# Reading a Helical Binder Against a DUF3800 Protein

Start with a single glutamate. It sits on a helix of the target, a DUF3800 domain-containing protein from Thermococcaceae, and it carries a negative charge beside a mostly greasy patch. Around it lie a serine-rich loop, a strand edge and a cluster of lysines. The binder, a small protein built mainly from two helices, has to satisfy all of these at once.

Every structure and every binding outcome here is computed by a model; nothing is measured in a laboratory.

Target sequence: MSLVTVIDASENGKYLVIAIFSVEESRVNMVFQEVRGWIKHSKKLGKRKAKYYQAFEQRFPRIKELAHYSNAFRVKKTSRAKEFPRSFWNALDMLVNSSSLIIVDDKLVRVISRRYPSSTIIAEGKVNKSKKQLLIMALLADNIANYVRLYGDYDLIRKG

Starting binder: MSREELEERMEKIEDQLLNIFSEILQSRNYKYKPKGRKEYEKLRKELFEYQKEFAKLDDDFFEQ

Co-folded model of the target and the binder:
């Protein structure tokens, strides 16, 4: 099994919500086709955020069916790595050795890289726009993190 | 090797990995592209050696 795993975070004043989304390499194109044309970066939603996430709620179940793993975790913004939920590290322990590429939010890349030094972990900021399939994967993790931060619906998101 | 020099080498390999992986994903028959996959795995192994050395240096950021 060869996975592509993406990890992104969304924050408010006190908390960080970290999303993990993982899919088999062979299904990345299927995910891309399901989300192309409508998915947007959360920072670009502006005043239409609520309507966007209503549509996201209707669309994400089909995307989740394609996923190998999907979840989100809440931590305090000041948390050190050892204070992250054990369930977060258990998920990464399960996914990392099967992942041929792991794309991580820039603010988390060093924390995660240090724990998994024999893994292909690359900062999200290095994925330029010409790499559309990888960009879409990063946008999904961004959307998951922000959706959970705003609405708290882990049941929609969770698989695995 | 210095931290800065190590970071530069890792960034170069990371860019190469992203380019190759993106091309593999775009191929309809990417599972039948053994040359690109072989090059990807070679670069991953090189990256892992740099990551191990960087991890030793990076621990200083978290122990202050």
């Amino acid at each position: 099994m060869s996975l592509v795993t993406v990890i992104d975070a969304s924050e408010n004043g006190k908390y960080l919500v970290i999303a993990i989304f993982s899919v088999e390499e062979s299904r990345v194109n299927m995910v891309f086709q399901e989300v192309r044309g409508w998915i947007k970066h959360s920072k670009k939603l502006g005043k239409r955020k609520a309507k966007y996430y209503q549509a996201f709620e209707q669309r994400f179940p089909r995307i989740k069916e394609l996923a190998h793993y999907s979840n989100a975790f809440r931590v305090k913004k000041t948390s050190r790595a050892k204070e992250f939920p054990r369930s977060f590290w258990n998920a990464l322990d399960m996914l990392v050795n099967s992942s041929s590429l792991i794309i991580v939010d820039d603010k988390l890349v060093r924390v995660i890289s240090r724990r998994y030094p024999s893994s292909t972990i690359i900062a999200e900021g290095k994925v330029n726009k010409s790499k559309k399939q990888l960009l879409i994967m990063a946008l999904l993790a961004d959307n998951i993190a922000n959706y959970v931060r705003l609405y708290g619906d882990y049941d929609l998101i969770r698989k695995g | 090797m210095s931290r800065e020099e190590l970071e530069e080498r890792m960034e170069k390999i990371e860019d190469q990995l992203l380019n190759i992986f993106s091309e593999i994903l775009q191929s309809r028959n990417y599972k039948y592209k053994p040359k690109g996959r072989k090059e990807y795995e070679k670069l991953r192994k090189e990256l892992f050696e740099y990551q191990k050395e960087f991890a030793k240096l990076d621990d200083d950021f978290f122990e202050q």

The glutamate is the target's E25, with V4, V28, L101 and L134 nearby. In the starting model, the binder's R37 forms a salt bridge with it. Each design below carries one mutation and is compared with the running best, which at first is the starting binder.

## The strand edge and the 117–120 loop

I would be grateful to learn whether the L to I variant at position 17 is expected to keep, gain or lose binding to the target.

Result: Likely to lose binding, by a plain margin, so the starting binder remains the running best. Position 17 is on the binder's first helix, where L17 only grazes the target's T120 and I122. I17 sits more firmly against both, while the binder's L25 trades the target's Q133 for E25. These contacts don't explain the loss: the new side chain touches more, yet the prediction is worse.

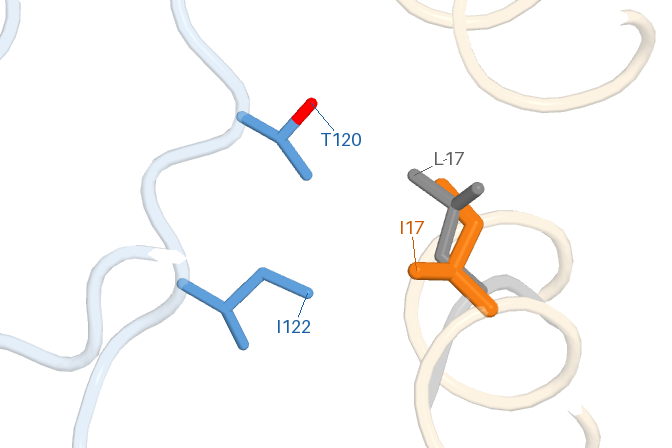
L17I, with the old side chain in gray, the new one in orange and the target's T120 and I122 in blue. Each close-up shows one of several predicted models, with close polar atoms joined by dashes; the text goes by what most predictions agree on, which may be fewer bonds.

In a hypothetical where the running best acquires Q to L at position 51, which direction would binding move?

Result: Downward, most likely, and by a large amount; the running best is unchanged. On the binder's second helix, the side chain of Q51 hydrogen-bonds to the backbone of the target's S119. The model gives no reliable placement for the L51 design, so its contacts can't be read. A plausible reason is polarity: leucine's side chain cannot make a hydrogen bond.

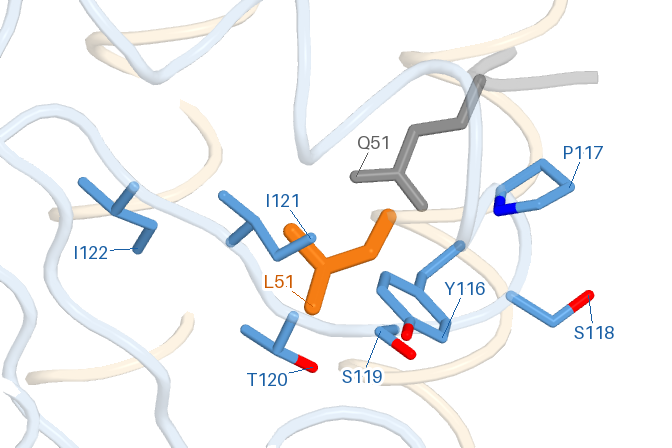
Q51L, with the variant laid onto the earlier design's pose, near the target's P117, S118, S119 and T120.

What does D to Q at position 58 do to the binder's affinity for the target?

Result: Lowers it, plainly, in the model's estimate, and the mutation is not kept. D58, late in the second helix, lies at the fringe of the target's R110 and R114; Q58 has no lasting contact. Elsewhere, the binder's F48 gains P117, L25 loses Q133 and Y30 loses E25. Charge may matter here, since aspartate is negative, the arginines are positive and glutamine is neutral.

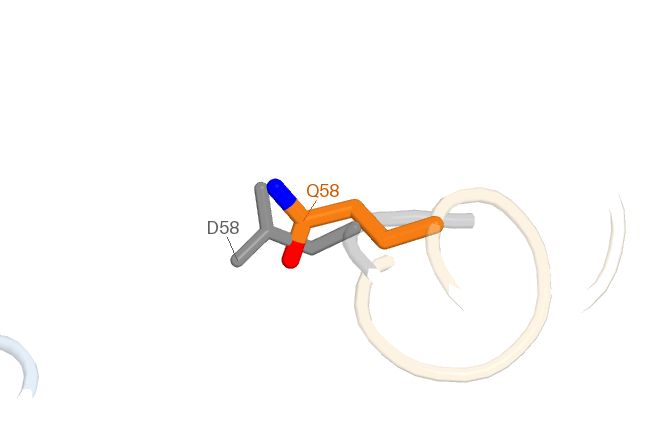
D58Q, with the old binder laid onto the new pose and no target residue close enough to be drawn.

Does F to S at position 48 make this binder a better binder?

Result: No, it's predicted to be about the same, and the running best stays put. F48, on the second helix, rests on the target's S118 and S119. S48 keeps S118 but gives up S119, and L25 loses Q133. The aromatic ring probably contributes little here, since a much smaller polar side chain does about as well.

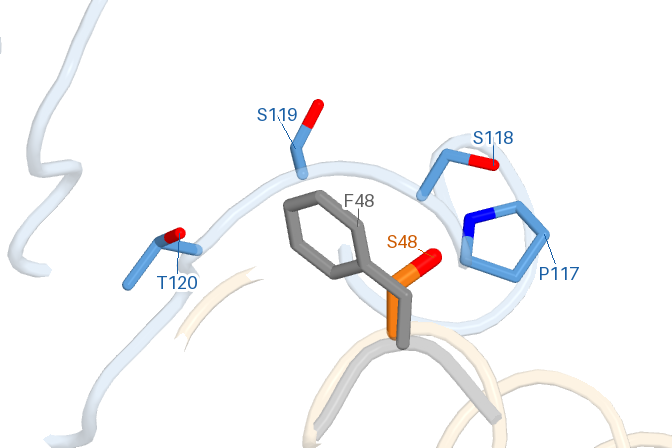
F48S, beside the target's P117, S118, S119 and T120.

## The S100 turn and the arginine fringe

Describe how the Y to Q variant at position 40 binds the target compared with the running best.

Result: It is predicted to bind far more weakly, and it is set aside. On the second helix, the side chain of Y40 hydrogen-bonds to the backbone of the target's S100, and its ring lies against the same residue. Q40 keeps no stable contact. L25 gains E25 and F48 gains P117, but L18 loses L101. Losing the aromatic contact and its hydrogen bond together is the likely cause.

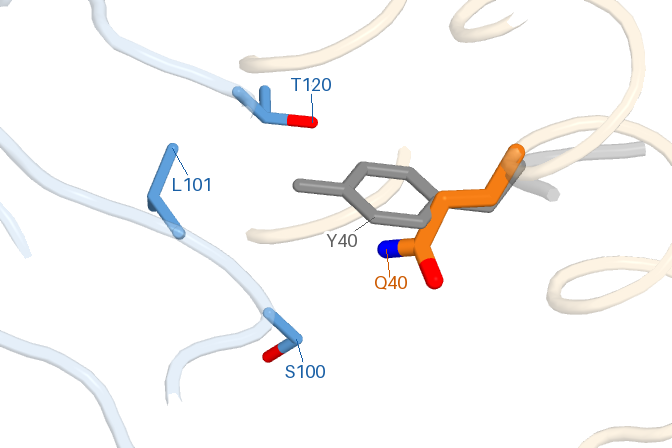
Y40Q, near the target's S100, L101 and T120.

Could I trouble you to assess whether F to L at position 62 turns this binder into a better or a worse binder?

Result: A worse binder, plainly, by prediction, so the starting binder is still the running best. F62, near the end of the second helix, just reaches the target's R114, and L62 makes similarly light contact with R110 and R114. Meanwhile the binder's Q26 gains a hydrogen bond to Q133, and L25 loses its contact there. Nothing in these contacts clearly accounts for the drop.

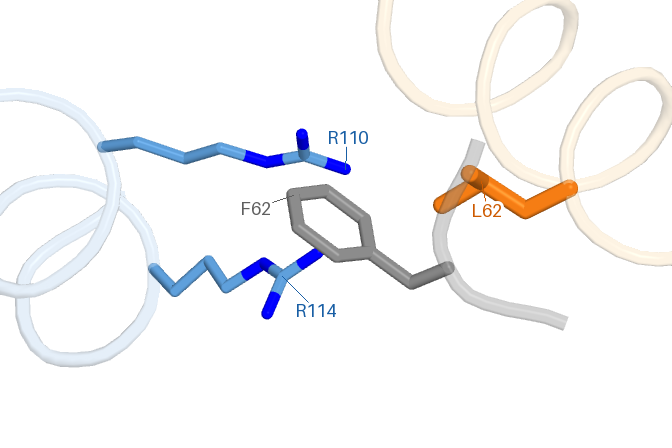
F62L, with the old binder laid onto the new pose, near the target's R110 and R114.

## The greasy patch around E25

I would be grateful to learn whether the F to M variant at position 21 is expected to keep, gain or lose binding to the target.

Result: Likely to gain binding, plainly, and this design becomes the running best. F21 sits mid-way along the first helix and touches the target's V4, E25, L101 and L134. M21 keeps only E25 and L101, while L25 swaps Q133 for E25. The contact list doesn't show where the gain comes from; perhaps the slimmer, non-aromatic chain suits the space better.

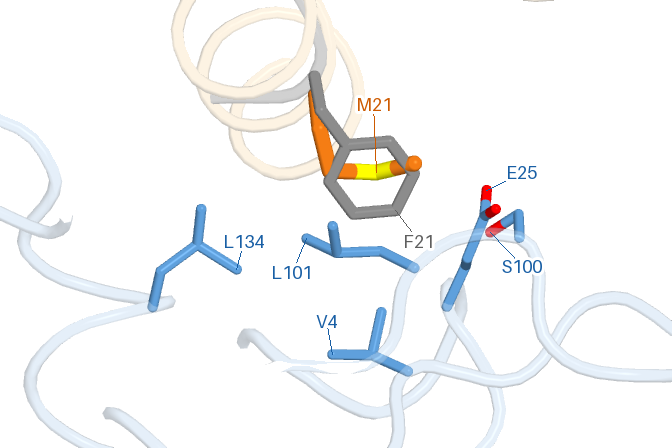
F21M, among the target's V4, E25, S100, L101 and L134.

In a hypothetical where the running best acquires M to V at position 21, which direction would binding move?

Result: Downward, most likely, and a long way; M21 stays. V21 still rests on the target's L101 but no longer on E25. The binder's L17 gains T120 and R44 gains a hydrogen bond to the backbone of S118, while F48 loses S119. Valine is shorter than methionine, so it is probably too small to cover both L101 and E25.

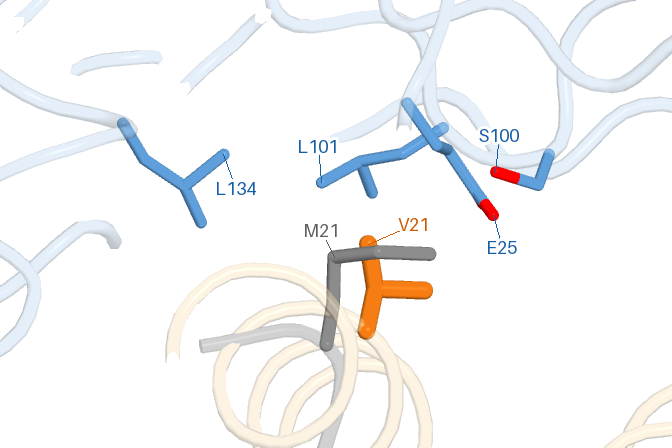
M21V, beside the target's E25, S100, L101 and L134.

## The S119 and I121 backbone

What does Q to R at position 51 do to the binder's affinity for the target?

Result: Raises it, plainly, according to the model, and the design becomes the running best, now carrying M21 and R51. In the previous running best, Q51 merely skims the target's P117, S118 and S119. The side chain of R51 hydrogen-bonds to the backbone of both S119 and I121. L25 gains Q133, F48 trades S119 for P117, and F62 moves off R114. Arginine's longer, polar side chain probably makes the extra reach possible.

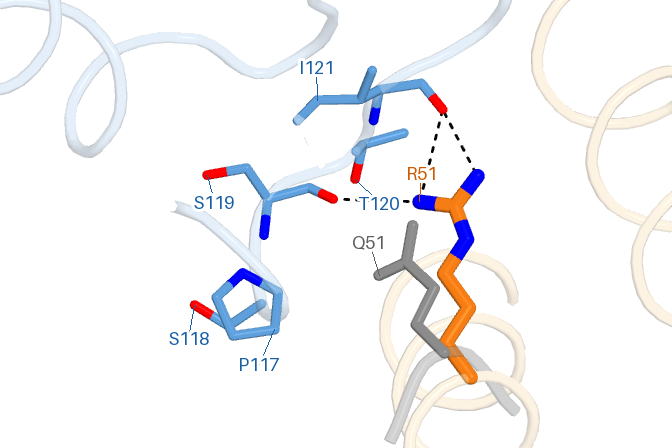
Q51R, along the target's P117, S118, S119, T120 and I121.

## The lysine side and the far end of the second helix

Does S to M at position 22 make this binder a better binder?

Result: No, it's expected to be no different, and the running best is unchanged. S22, on the first helix, touches the target's K131; M22 adds Q133 and L134. The binder's D15 also gains a salt bridge with K131. Against that, N19 loses its hydrogen bond to K131, L18 loses K126 and L25 loses V4. The larger greasy side chain's gains are probably offset by these losses.

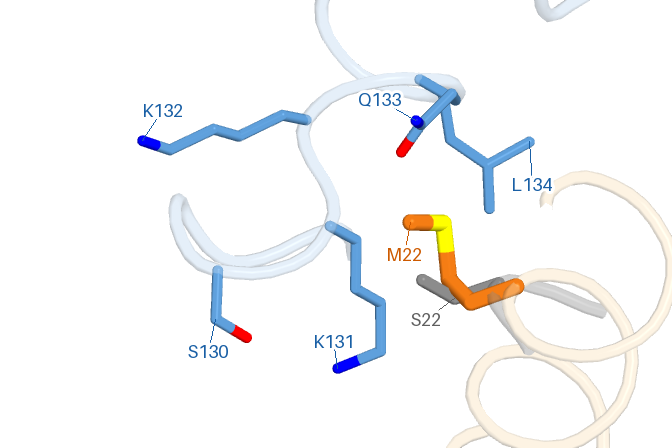
S22M, near the target's S130, K131, K132, Q133 and L134.

Describe how the D to E variant at position 58 binds the target compared with the running best.

Result: It is predicted to bind about as the reference does, so D58 is retained. Neither acid makes a stable contact with the target. Both are negative, which fits the idea that charge, rather than exact shape, matters at this position, although the glutamine variant was judged on an earlier running best.

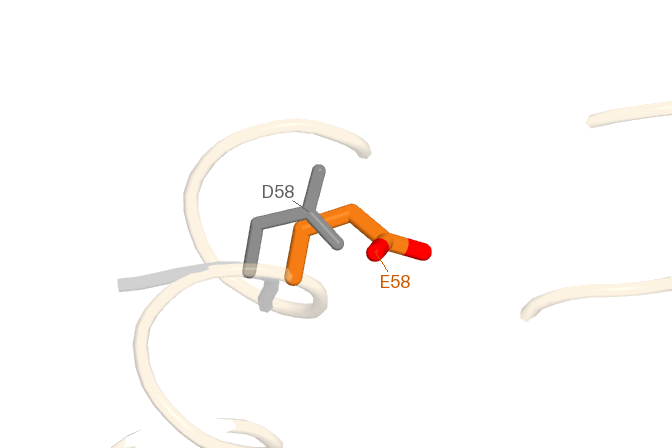
D58E, with no target residue close enough to be drawn.

## Back to the S100 turn and its loop

Could I trouble you to assess whether Y to Q at position 40, now in the improved background, turns this binder into a better or a worse binder?

Result: A worse binder, by a plain margin in the prediction, and Y40 stays. Q40 only brushes the target's S100, without the tyrosine's hydrogen bond. M21 picks up S100 and L134, but L25 loses V4. R44 lets go of S100 and its hydrogen bond to the backbone of S99, and gains one to the backbone of S118. As before, glutamine seems a poor replacement for a polar aromatic side chain.

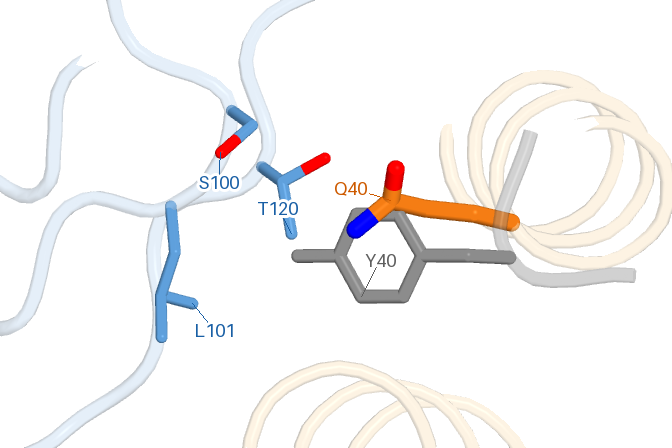
Y40Q in the newer background, near the target's S100, L101 and T120.

I would be grateful to learn whether the F to Y variant at position 48 is expected to keep, gain or lose binding to the target.

Result: Likely to keep it, at about the same level, and F48 remains in the running best. Both rings rest on the target's P117 and S118. Tyrosine's added hydroxyl makes no new contact, which probably explains the flat result.

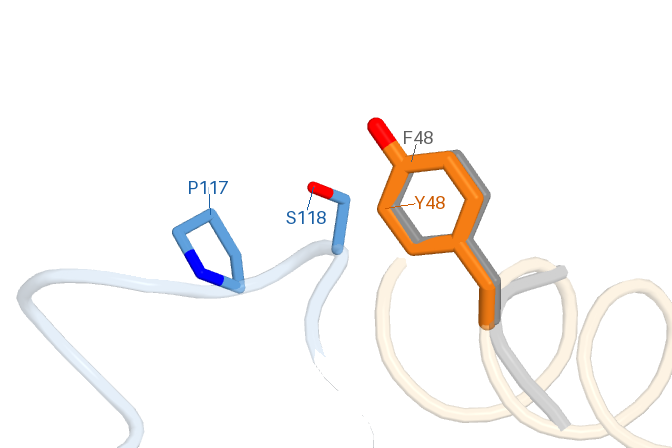
F48Y, against the target's P117 and S118.

## The K126 and K131 cluster

In a hypothetical where the running best acquires E to D at position 11, which direction would binding move?

Result: Probably nowhere; the prediction stays about flat, and E11 is kept. E11, early in the first helix, only just meets the target's K126. D11 forms a salt bridge with it, and so does the binder's D15. Since E14 already pairs with K126, further negative charge may add little.

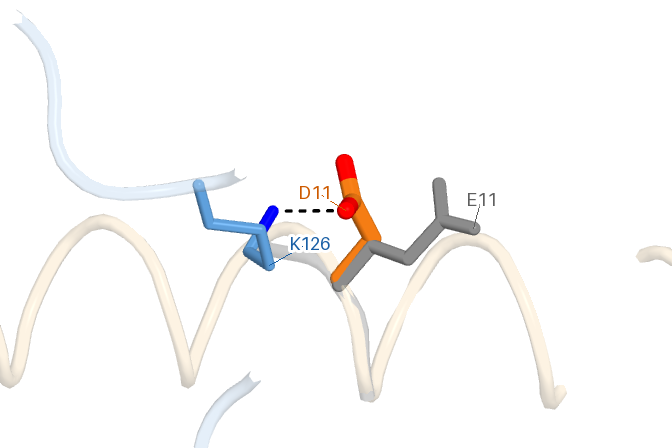
E11D, beside the target's K126.

What does L to W at position 18 do to the binder's affinity for the target?

Result: Lowers it, by a large amount in the model, so L18 stays. L18, on the first helix, nestles among the target's L101, I122, K126, V127 and K131. The model cannot place the W18 design with confidence, so its contacts say little. Tryptophan is much bulkier, and probably too large for a site that leucine already fills.

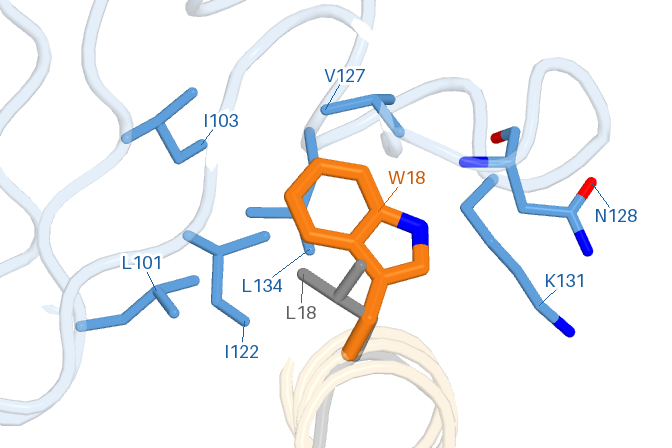
L18W, among the target's L101, I103, I122, V127, N128, K131 and L134.

## Between S100 and E25

Does Y to R at position 40 make this binder a better binder?

Result: No, a much worse one by prediction, and Y40 holds its place. R40 forms a salt bridge with the target's E25, but the binder's R37 loses its own, and the contacts with S100 disappear. M21 gains L134 and L25 loses V4, while R44 exchanges the backbone of S99 for that of S118. The new charge pair probably only replaces an old one, leaving the aromatic contact unrepaid.

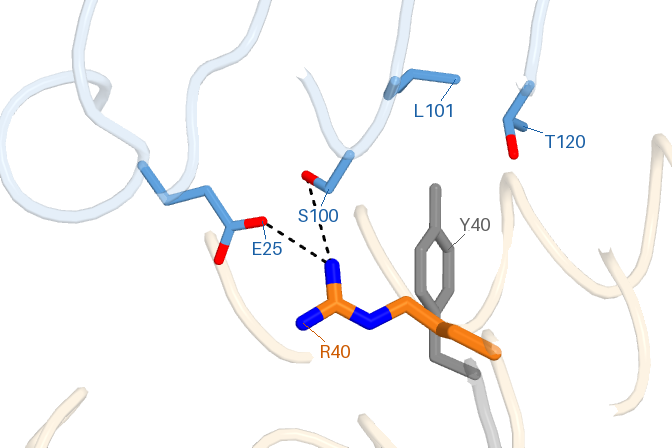
Y40R, near the target's E25, S100, L101 and T120.

## The K126 salt bridge

Describe how the E to I variant at position 14 binds the target compared with the running best.

Result: It is predicted to bind about as the reference does, and E14 stays. E14, on the first helix, rests on the target's I122 and forms a salt bridge with K126. I14 keeps the first contact and gives up the second. F62 gains P117, while L18 loses K131. The salt bridge seems to be worth little overall, or else its loss is offset by the greasier side chain.

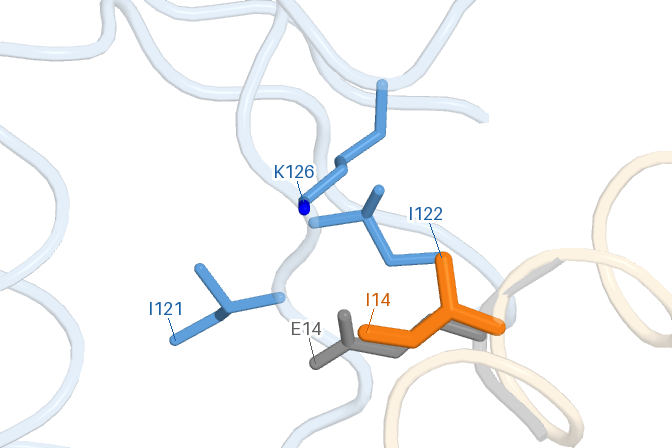
E14I, beside the target's I121, I122 and K126.

## What this target wants from a binder

The overall best is the starting binder with F21M and Q51R, predicted to bind far better than the start.

Final binder: MSREELEERMEKIEDQLLNIMSEILQSRNYKYKPKGRKEYEKLRKELFEYRKEFAKLDDDFFEQ

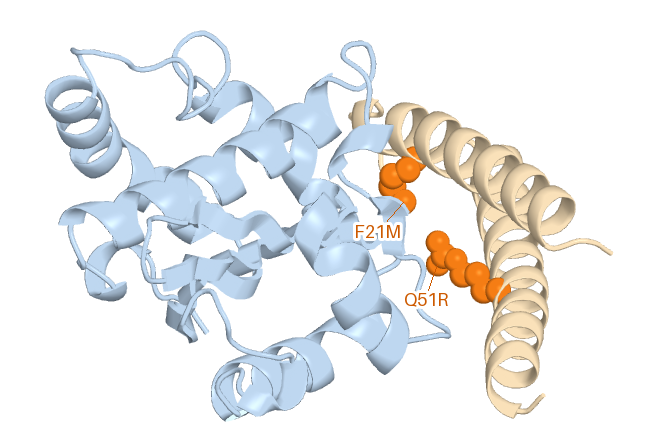
The whole final complex, with the target in pale blue, the binder in pale orange and the side chains that differ from the start as orange spheres.

The predictions favor a tyrosine at position 40, facing the target's S100. Glutamine and arginine both do worse there, so polarity or charge without the aromatic ring appears not to be enough. Position 21, facing E25 and L101, favors methionine: phenylalanine is predicted to be weaker and valine much weaker. Position 18 favors leucine in its greasy site, and tryptophan is best avoided.

At position 51, the predictions favor a long polar side chain that can reach the backbone of S119 and I121. Arginine does better than glutamine, and leucine does far worse than glutamine.

Other positions give softer advice. Near R110 and R114, an acid at position 58 looks preferable to glutamine, though its contacts are faint. Leucine at 17 and phenylalanine at 62 are favored over isoleucine and leucine respectively, for reasons the contacts don't reveal. Positions 11, 14, 22 and 48 tolerate the changes tried, so extra salt bridges to K126 or a different side chain against S118 are not where the model finds improvement.

The broader lesson is to weigh what a contact replaces. A new salt bridge or a larger greasy surface can look attractive and still leave predicted binding flat, or worse, when it costs a contact that already works.